# Substitutions in a minibinder against an oyster chitin-binding domain protein

The target was a chitin-binding type-2 domain-containing protein from oysters (Ostreidae), or possibly one domain of it.

Target sequence: MAHGCKMCLVLVKTVLFIQLCNGESRYCKEAVDTVKNVESCPTSKTEWDTAAFNKDCSKIALQQNCSTVEKFVYHCVINGYRNKLLEVCAPSRLIFGNCVEFNEQGGVIQDQISAPCNETFPKCDNIYQSSTAYKYPDCYQLVSKEDIIHVSTTTTTKSTHSDGNNTS

Its site combined hydrophobic strand residues with basic side chains from neighbouring loops and a helix. The binder was a helical, 79-residue minibinder.

Starting sequence: MTRREQARELLRRLRGYGLPAGMSLEAYQRIAAALSPRFPGIDEDDVWDLAGLLRTDPDEELHIEAAELVLERAARRAR

Predicted structure:
Amino acid sequence: MAHGCKMCLVLVKTVLFIQLCNGESRYCKEAVDTVKNVESCPTSKTEWDTAAFNKDCSKIALQQNCSTVEKFVYHCVINGYRNKLLEVCAPSRLIFGNCVEFNEQGGVIQDQISAPCNETFPKCDNIYQSSTAYKYPDCYQLVSKEDIIHVSTTTTTKSTHSDGNNTS
Amino acid sequence: MTRREQARELLRRLRGYGLPAGMSLEAYQRIAAALSPRFPGIDEDDVWDLAGLLRTDPDEELHIEAAELVLERAARRAR
């Protein structure tokens, strides 16, 4: 079969040859460059559309090569470590039964495999477009809050600790 | 053929390609091109999405539902 690197008639210059062998990456530098930490994400279509207008991803979409212009759109999602919410312009994707994340290391929108949805919490549809993440506010609640309360030292985390049962 | 039967056929073909992790965009594009005569409108992002699902989740009903949605979306693109 052909090689993994397609050596076209790019007769031009050596530089292009080097780039052709970097073919695995769905990593999108242009998306990563748009990341902004936020305290909250929109939870309605109206709020989402307003935030999307203000971020103006369509302008950046003309300057990126990660996807078609139409797919390069506004997102507000949790990060891979669940310690912050991010606004980002990125290629949209289909998400399957998990909360959606932007993975800064991988440079892509993707399923957060560690956050499967269920009938209780977090709730999301079994299949959805990443650009409709505002429909699933449970997924935003997975973020670790910096403003966690100072409870009696020790262990008071989600669903209480192993110490006893429900301590909080 | 029902949409569900079409979805099963799509999944059967996708599994036949192997779909190893780390495939290039060009590889996804080649698979989408091979599938599009049978499944008009399917594109490399559809293949990318379904490949990720097939690699990470054993739930066969979810696979079928995902493939049904992908096929409906692809058909709308092809109209």
């Amino acid at each position: 079969m052909a090689h993994g690197c397609k050596m076209c008639l790019v007769l031009v210059k050596t530089v292009l040859f080097i780039q052709l062998c970097n073919g695995e990456s769905r990593y999108c530098k242009e998306a990563v460059d748009t990341v902004k930490n936020v305290e909250s994400c929109p939870t309605s279509k109206t709020e989402w559309d307003t935030a999307a207008f203000n971020k103006d991803c369509s302008k950046i979409a003309l300057q990126q090569n990660c996807s078609t212009v139409e797919k390069f759109v506004y997102h507000c999602v949790i990060n891979g470590y669940r310690n912050k919410l991010l606004e980002v312009c990125a290629p949209s994707r289909l998400i399957f039964g998990n909360c959606v994340e932007f993975n800064e290391q991988g440079g892509v929108i993707q399923d957060q495999i560690s956050a499967p949805c269920n009938e209780t919490f977090p709730k999301c549809d079994n299949i959805y477009q990443s650009s409709t993440a505002y429909k699933y506010p449970d997924c935003y609640q997975l973020v670790s809050k910096e403003d966690i309360i100072h409870v009696s030292t020790t262990t008071t985390t989600k669903s209480t600790h192993s110490d006893g049962n429900n301590t909080s | 053929m029902t949409r569900r039967e079409q979805a099963r056929e799509l999944l059967r073909r996708l599994r036949g390609y192997g779909l190893p992790a780390g495939m290039s965009l060009e590889a996804y594009q080649r698979i989408a091109a091979a599938l599009s005569p049978r499944f008009p409108g399917i594109d490399e992002d559809d293949v990318w999405d379904l490949a990720g699902l097939l690699r990470t989740d054993p739930d066969e009903e979810l696979h079928i539902e995902a493939a049904e949605l992908v096929l409906e979306r692809a058909a709308r693109r092809a109209r």

At the start, binder helix 3 and the preceding loop formed salt bridges with target Arg26, Lys71 and Arg93, while helices 3 and 4 covered target Leu94, Phe96 and Ile127. All structures and binding effects here were computed, not measured, and may be mistaken. Each round began from the parent, the best design so far.

## Round 1: P40A/G52R/L69F

Introduced into the starting design, P40A/G52R/L69F produced a large predicted gain in binding. Where Gly52 had made no lasting contact, Arg52 formed a salt bridge with target Asp111, hydrogen-bonded to the Leu94 backbone and lay against Phe96, although close to the like-charged Arg93. Binder Phe69 kept target Ile127 and added Leu94, while position 40 stayed out of contact. The arginine and the larger ring both plausibly helped, but neither was tested alone. All three substitutions were carried forward.

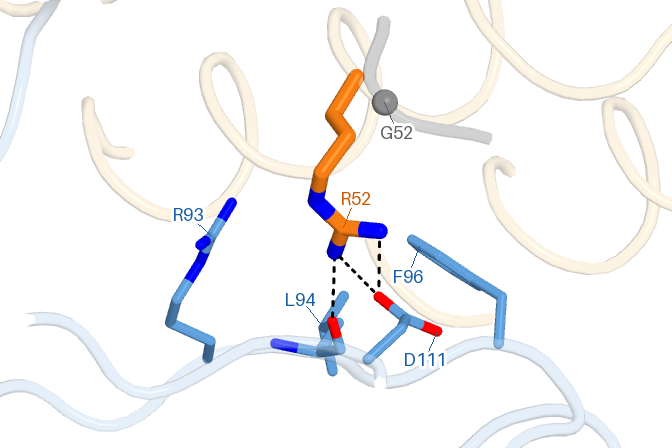
G52R beside target Arg93, Leu94, Phe96 and Asp111, with the old side chain gray, the new one orange and target residues blue. Here and below, any dashes link polar atoms that lie close in one sampled model; some don't hold up in repeat predictions, and the text doesn't count them.

## Round 2: R52E/L62M/E65L

Computed against the parent, R52E/L62M/E65L came out negative for binding. Binder Glu52 lost the arginine's bonds to target Asp111 and Leu94, making the charge reversal a likely cause. Binder Met62 gave up leucine's contact with target Ile127, which position 65 still only grazed.

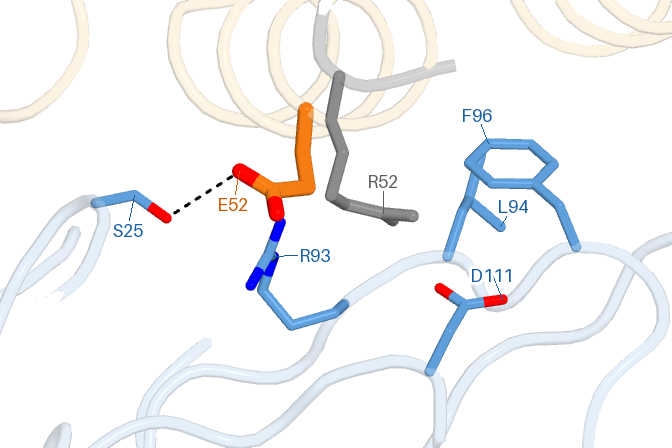
R52E with target Arg93, Leu94, Phe96 and Asp111.

## Round 3: G22D

The binder bearing G22D was predicted to stick less well than the parent. This loop position went from brushing target Glu24 to brushing Ser25, and the binder shifted. The loop may need glycine's flexibility, but such faint contacts did not explain the loss.

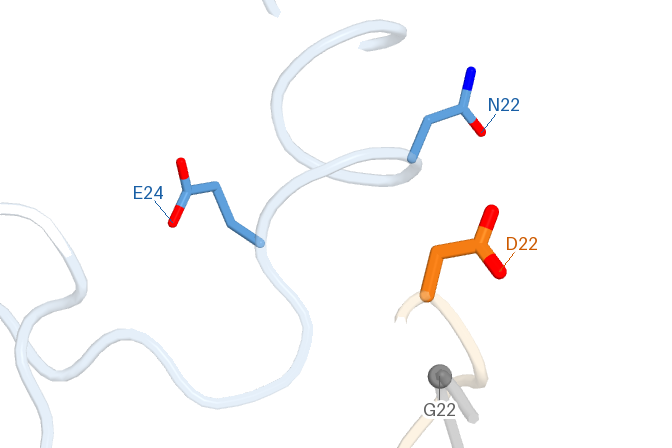
G22D near target Asn22 and Glu24.

## Round 4: L25Q/D43Q/R52K

With L25Q/D43Q/R52K, the modelled association deteriorated sharply. Binder Gln43 lost the salt bridge to target Lys71, Gln25 loosened the contact with target Arg26, and the binder moved. Its Lys52 kept the arginine's partners, so the missing acid at 43 was a plausible, unproven cause.

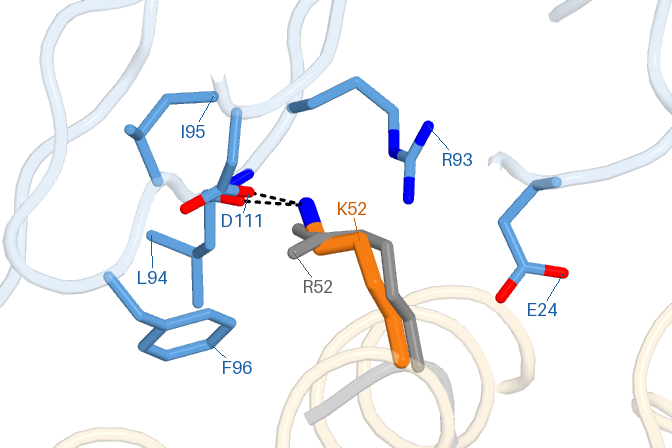
R52K with target Arg93, Leu94, Phe96 and Asp111.

## Round 5: D49E/L53G/E65P

Placed in the parent, D49E/L53G/E65P caused a large predicted loss of binding. No reliable bound arrangement emerged. Binder Asp49 had bonded to target Arg93 and the Leu94 backbone, and binder Leu53 had rested on target Phe96. A longer acid might misalign those bonds, while glycine and proline could destabilize helices 3 and 4.

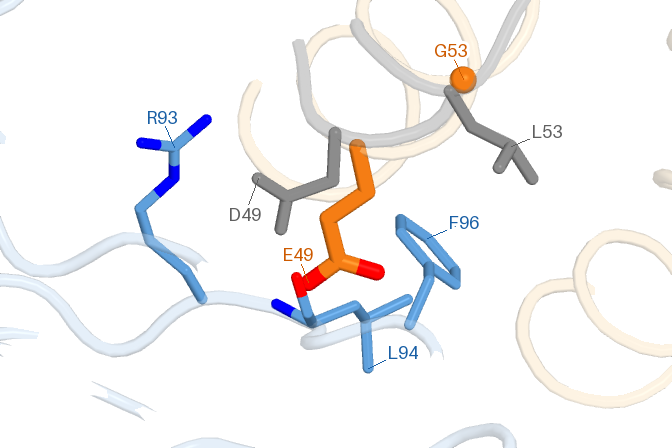
D49E and L53G laid onto the parent's pose, with target Arg93, Leu94 and Phe96.

## Round 6: W48Q

Compared with the parent, W48Q was computed as negative for binding. Binder Trp48 had lain against target Arg26 and Arg93; glutamine held neither, and the binder repositioned. A broad aromatic face probably suited those flat, charged groups better than a small amide did.

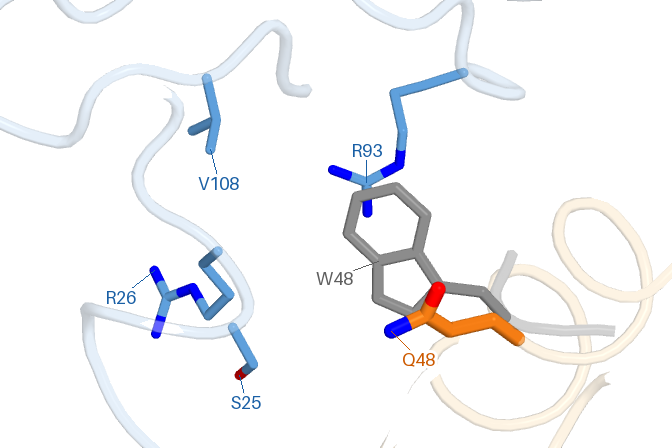
W48Q with target Ser25, Arg26, Arg93 and Val108.

## Round 7: L53I

The L53I binder was predicted to hold the target less well than the parent. Ile53 still met target Phe96, but binder Asp49 lost that ring. Binder Arg73 moved off target Leu94 toward Gln129, and binder Asp45 settled against target Lys71. Branching nearer the backbone may have disturbed the local fit.

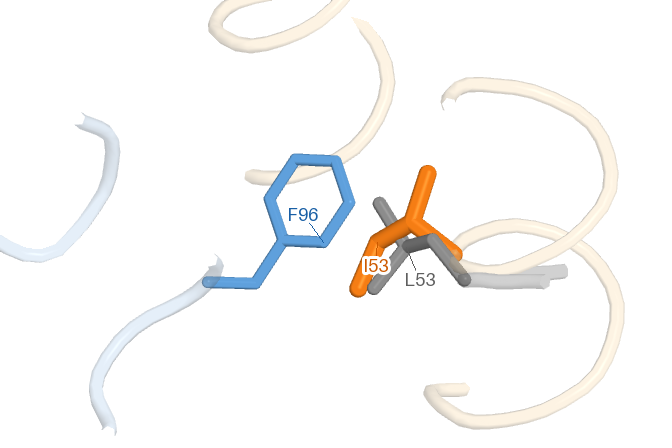
L53I beside target Phe96.

## Round 8: A21L/M23F/R73Y

With A21L/M23F/R73Y, the predicted association weakened. Binder Arg73 had touched target Leu94 and hydrogen-bonded to Gln129, whereas tyrosine only skimmed target Lys71 in an altered pose. Removing a like charge near that lysine apparently did not compensate. Binder Leu21 and Phe23 found no stable partners.

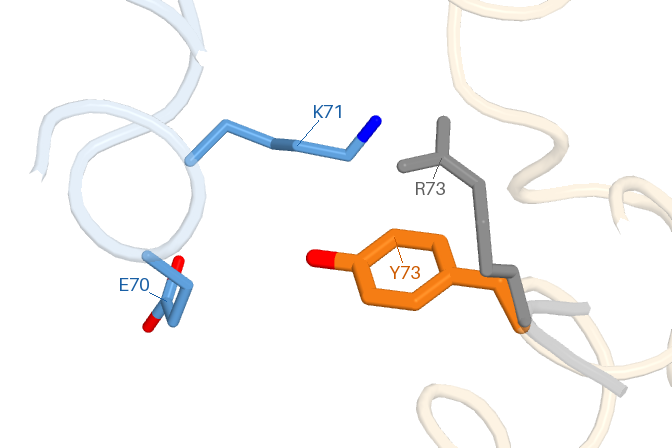
R73Y near target Glu70 and Lys71, with the old binder laid onto the new pose.

## Round 9: G22R/R52F/A66H

Adding G22R/R52F/A66H to the parent brought a steep drop in predicted binding. The binder could not be placed with confidence. Phenylalanine could not replace Arg52's salt bridge to target Asp111, and histidine may have crowded target Phe96 where the small Ala66 had fitted. The share due to binder Arg22 was unclear.

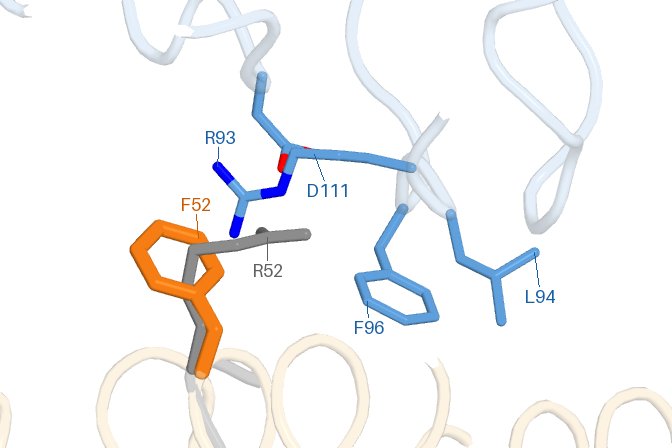
R52F laid onto the parent's pose, with target Arg93, Leu94, Phe96 and Asp111.

## Round 10: D49W

Computed against the parent, D49W was strongly negative for binding. It gave no dependable complex. The aspartate had paired with target Arg93 and accepted a hydrogen bond from the Leu94 backbone; tryptophan's side chain could do neither and was probably too bulky.

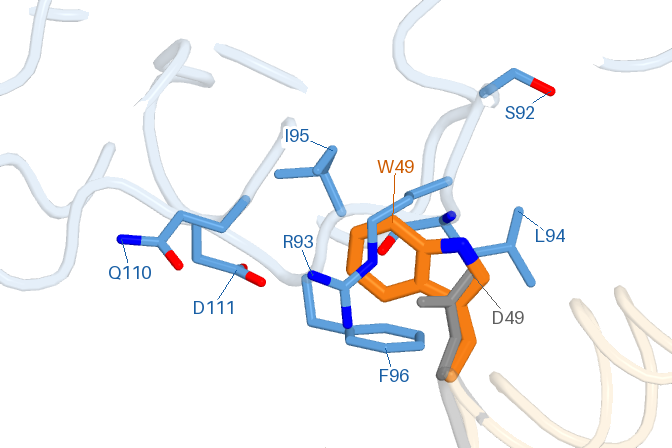
D49W laid onto the parent's pose, among target residues including Arg93, Leu94 and Phe96.

## Round 11: M23Y/D45E/L53W

The binder carrying M23Y/D45E/L53W was predicted to stick far worse than the parent. Its placement was uncertain. Trp53 may have overfilled the space beside target Phe96, and Glu45 may have upset the salt bridge to target Arg26. Binder Met23 had only grazed the target.

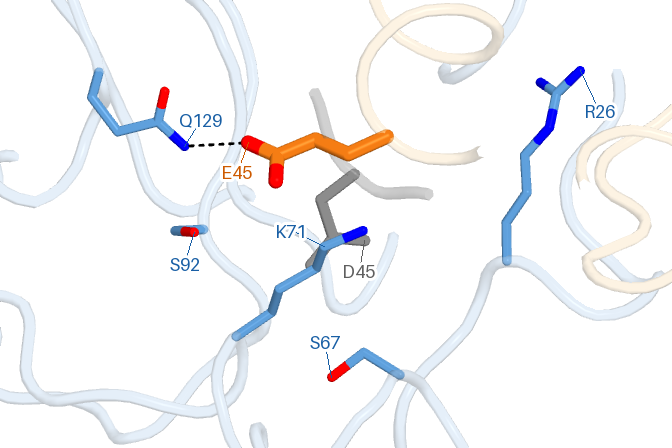
D45E with target residues including Arg26 and Lys71.

## Round 12: D57N

With D57N, the modelled association improved greatly, and the variant became the parent. Neither side chain at this loop position held a target contact. Elsewhere, binder Tyr28 met target Arg26, binder Asp45 leaned on target Lys71, and the Trp48 backbone hydrogen-bonded to target Arg93, which no longer sat close to binder Arg52. The effect appeared indirect, perhaps through loop conformation or overall charge.

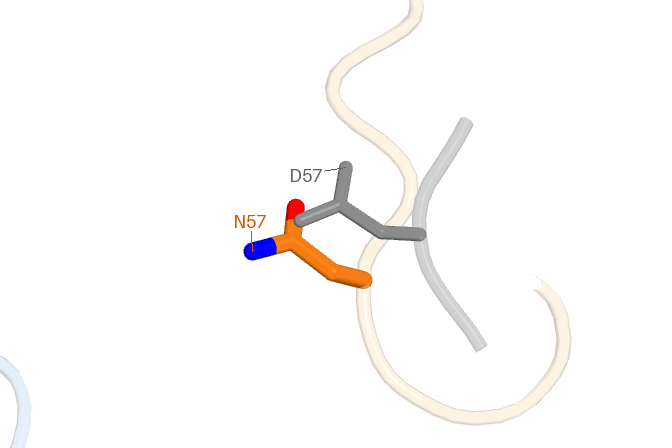
D57N, with no target residue close enough to be drawn.

## Round 13: D49Y

Introduced into the new parent, D49Y produced a large predicted loss in binding. As with tryptophan, no trustworthy pose remained, again suggesting that target Arg93 and the Leu94 backbone called for a compact acid.

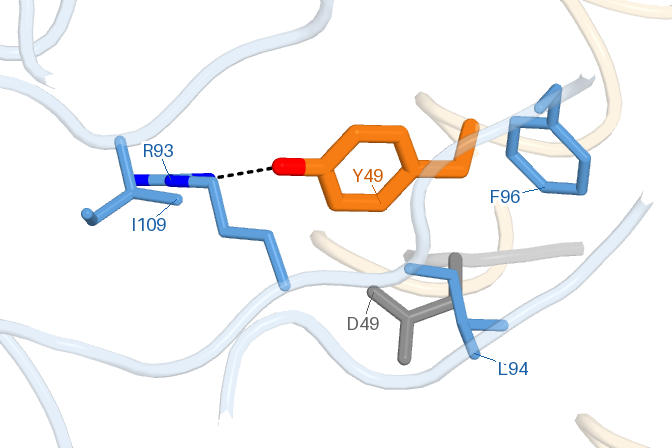
D49Y with target Arg93, Leu94, Phe96 and Ile109.

## Round 14: L53G

Set against the parent, L53G was computed as strongly negative for binding. The complex could not be modelled reliably. Glycine removed the side chain covering target Phe96 and may also have loosened binder helix 3.

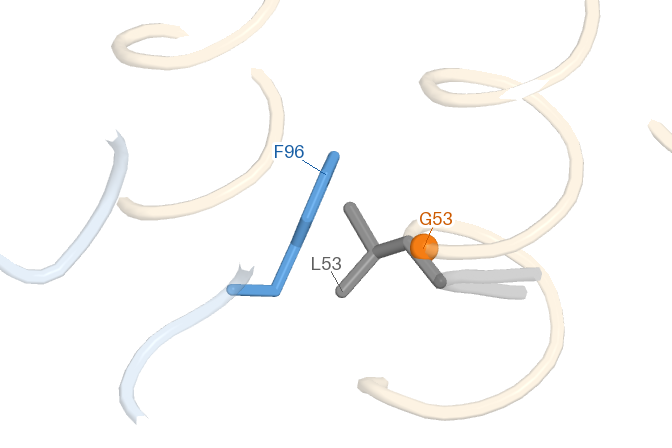
L53G beside target Phe96.

## Round 15: L62F

The binder bearing L62F was predicted to stick about as well as the parent, which was retained. Leucine had lightly touched target Phe96 and Asn126; phenylalanine rested against both, and Ile127 too. The extra contact brought no evident benefit.

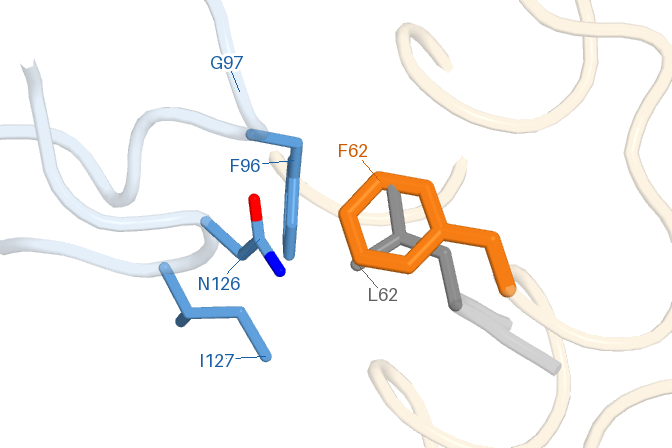
L62F with target Phe96, Gly97, Asn126 and Ile127.

## Round 16: A21V/L25Q/R73K

With A21V/L25Q/R73K, the computed association seemed to hold, and the parent stayed. Binder Gln25 lay against target Arg26, while binder Val21 had no steady partner and Lys73 only brushed target Leu94 and Gln129. The contacts gained in round 12 by binder Tyr28, Asp45 and Trp48 disappeared, though Leu62 gained target Asn126. The contacts did not readily explain the even result.

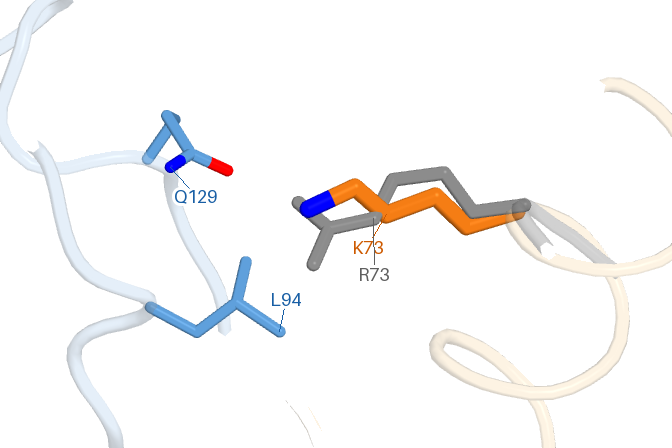
R73K with target Leu94 and Gln129.

## Round 17: G22E/E44Q/W48E

Built into the parent, G22E/E44Q/W48E caused a large fall in predicted binding. Binder Glu48 formed salt bridges with target Arg26 and Arg93, but the tryptophan's packing was gone. Binder Glu22 lost glycine's backbone hydrogen bond to target Gly23, and Gln44 lost a faint contact with target Arg26. The binder shifted, its Arg52 no longer bonding to target Gln110. The new charge pairs apparently could not offset these combined losses.

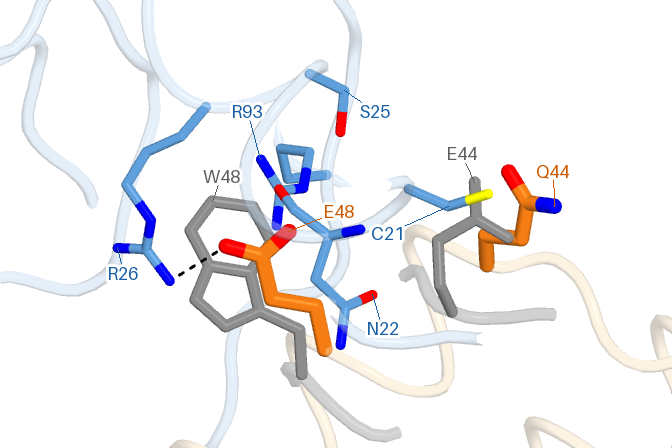
W48E and E44Q near target Ser25, Arg26 and Arg93, with the old binder laid onto the new pose.

## Final design: P40A/G52R/D57N/L69F

The best design came from round 12 and was predicted to bind far better than the start, with a confidently modelled interface.

Final sequence: MTRREQARELLRRLRGYGLPAGMSLEAYQRIAAALSPRFAGIDEDDVWDLARLLRTNPDEELHIEAAEFVLERAARRAR

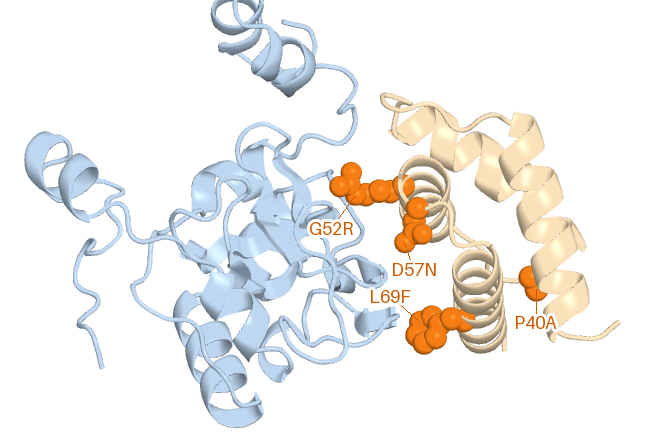
The final complex, with the target pale blue, the binder pale orange and side chains that differ from the start as orange spheres.

## What the target wanted

The predictions favored an interface centred on binder helix 3: a short acid at 49 for target Arg93 and the Leu94 backbone, tryptophan at 48 against target Arg26 and Arg93, and leucine at 53 on target Phe96. At 52 they favored a long, positive side chain; the final arginine paired with target Asp111 and also reached Gln110 and Ile113.

Around this core, the best design kept acids at 43 and 45 for target Lys71 and Arg26, with its Ala66, Phe69 and Arg73 over the target's strands. In the binder's loops, the predictions preferred glycine at 22 and asparagine at 57 to aspartate.

They disfavored aromatics at 49, glycine or isoleucine at 53, and the variants lacking the ring at 48 or the positive charge at 52. Added contacts alone did not ensure better predicted binding.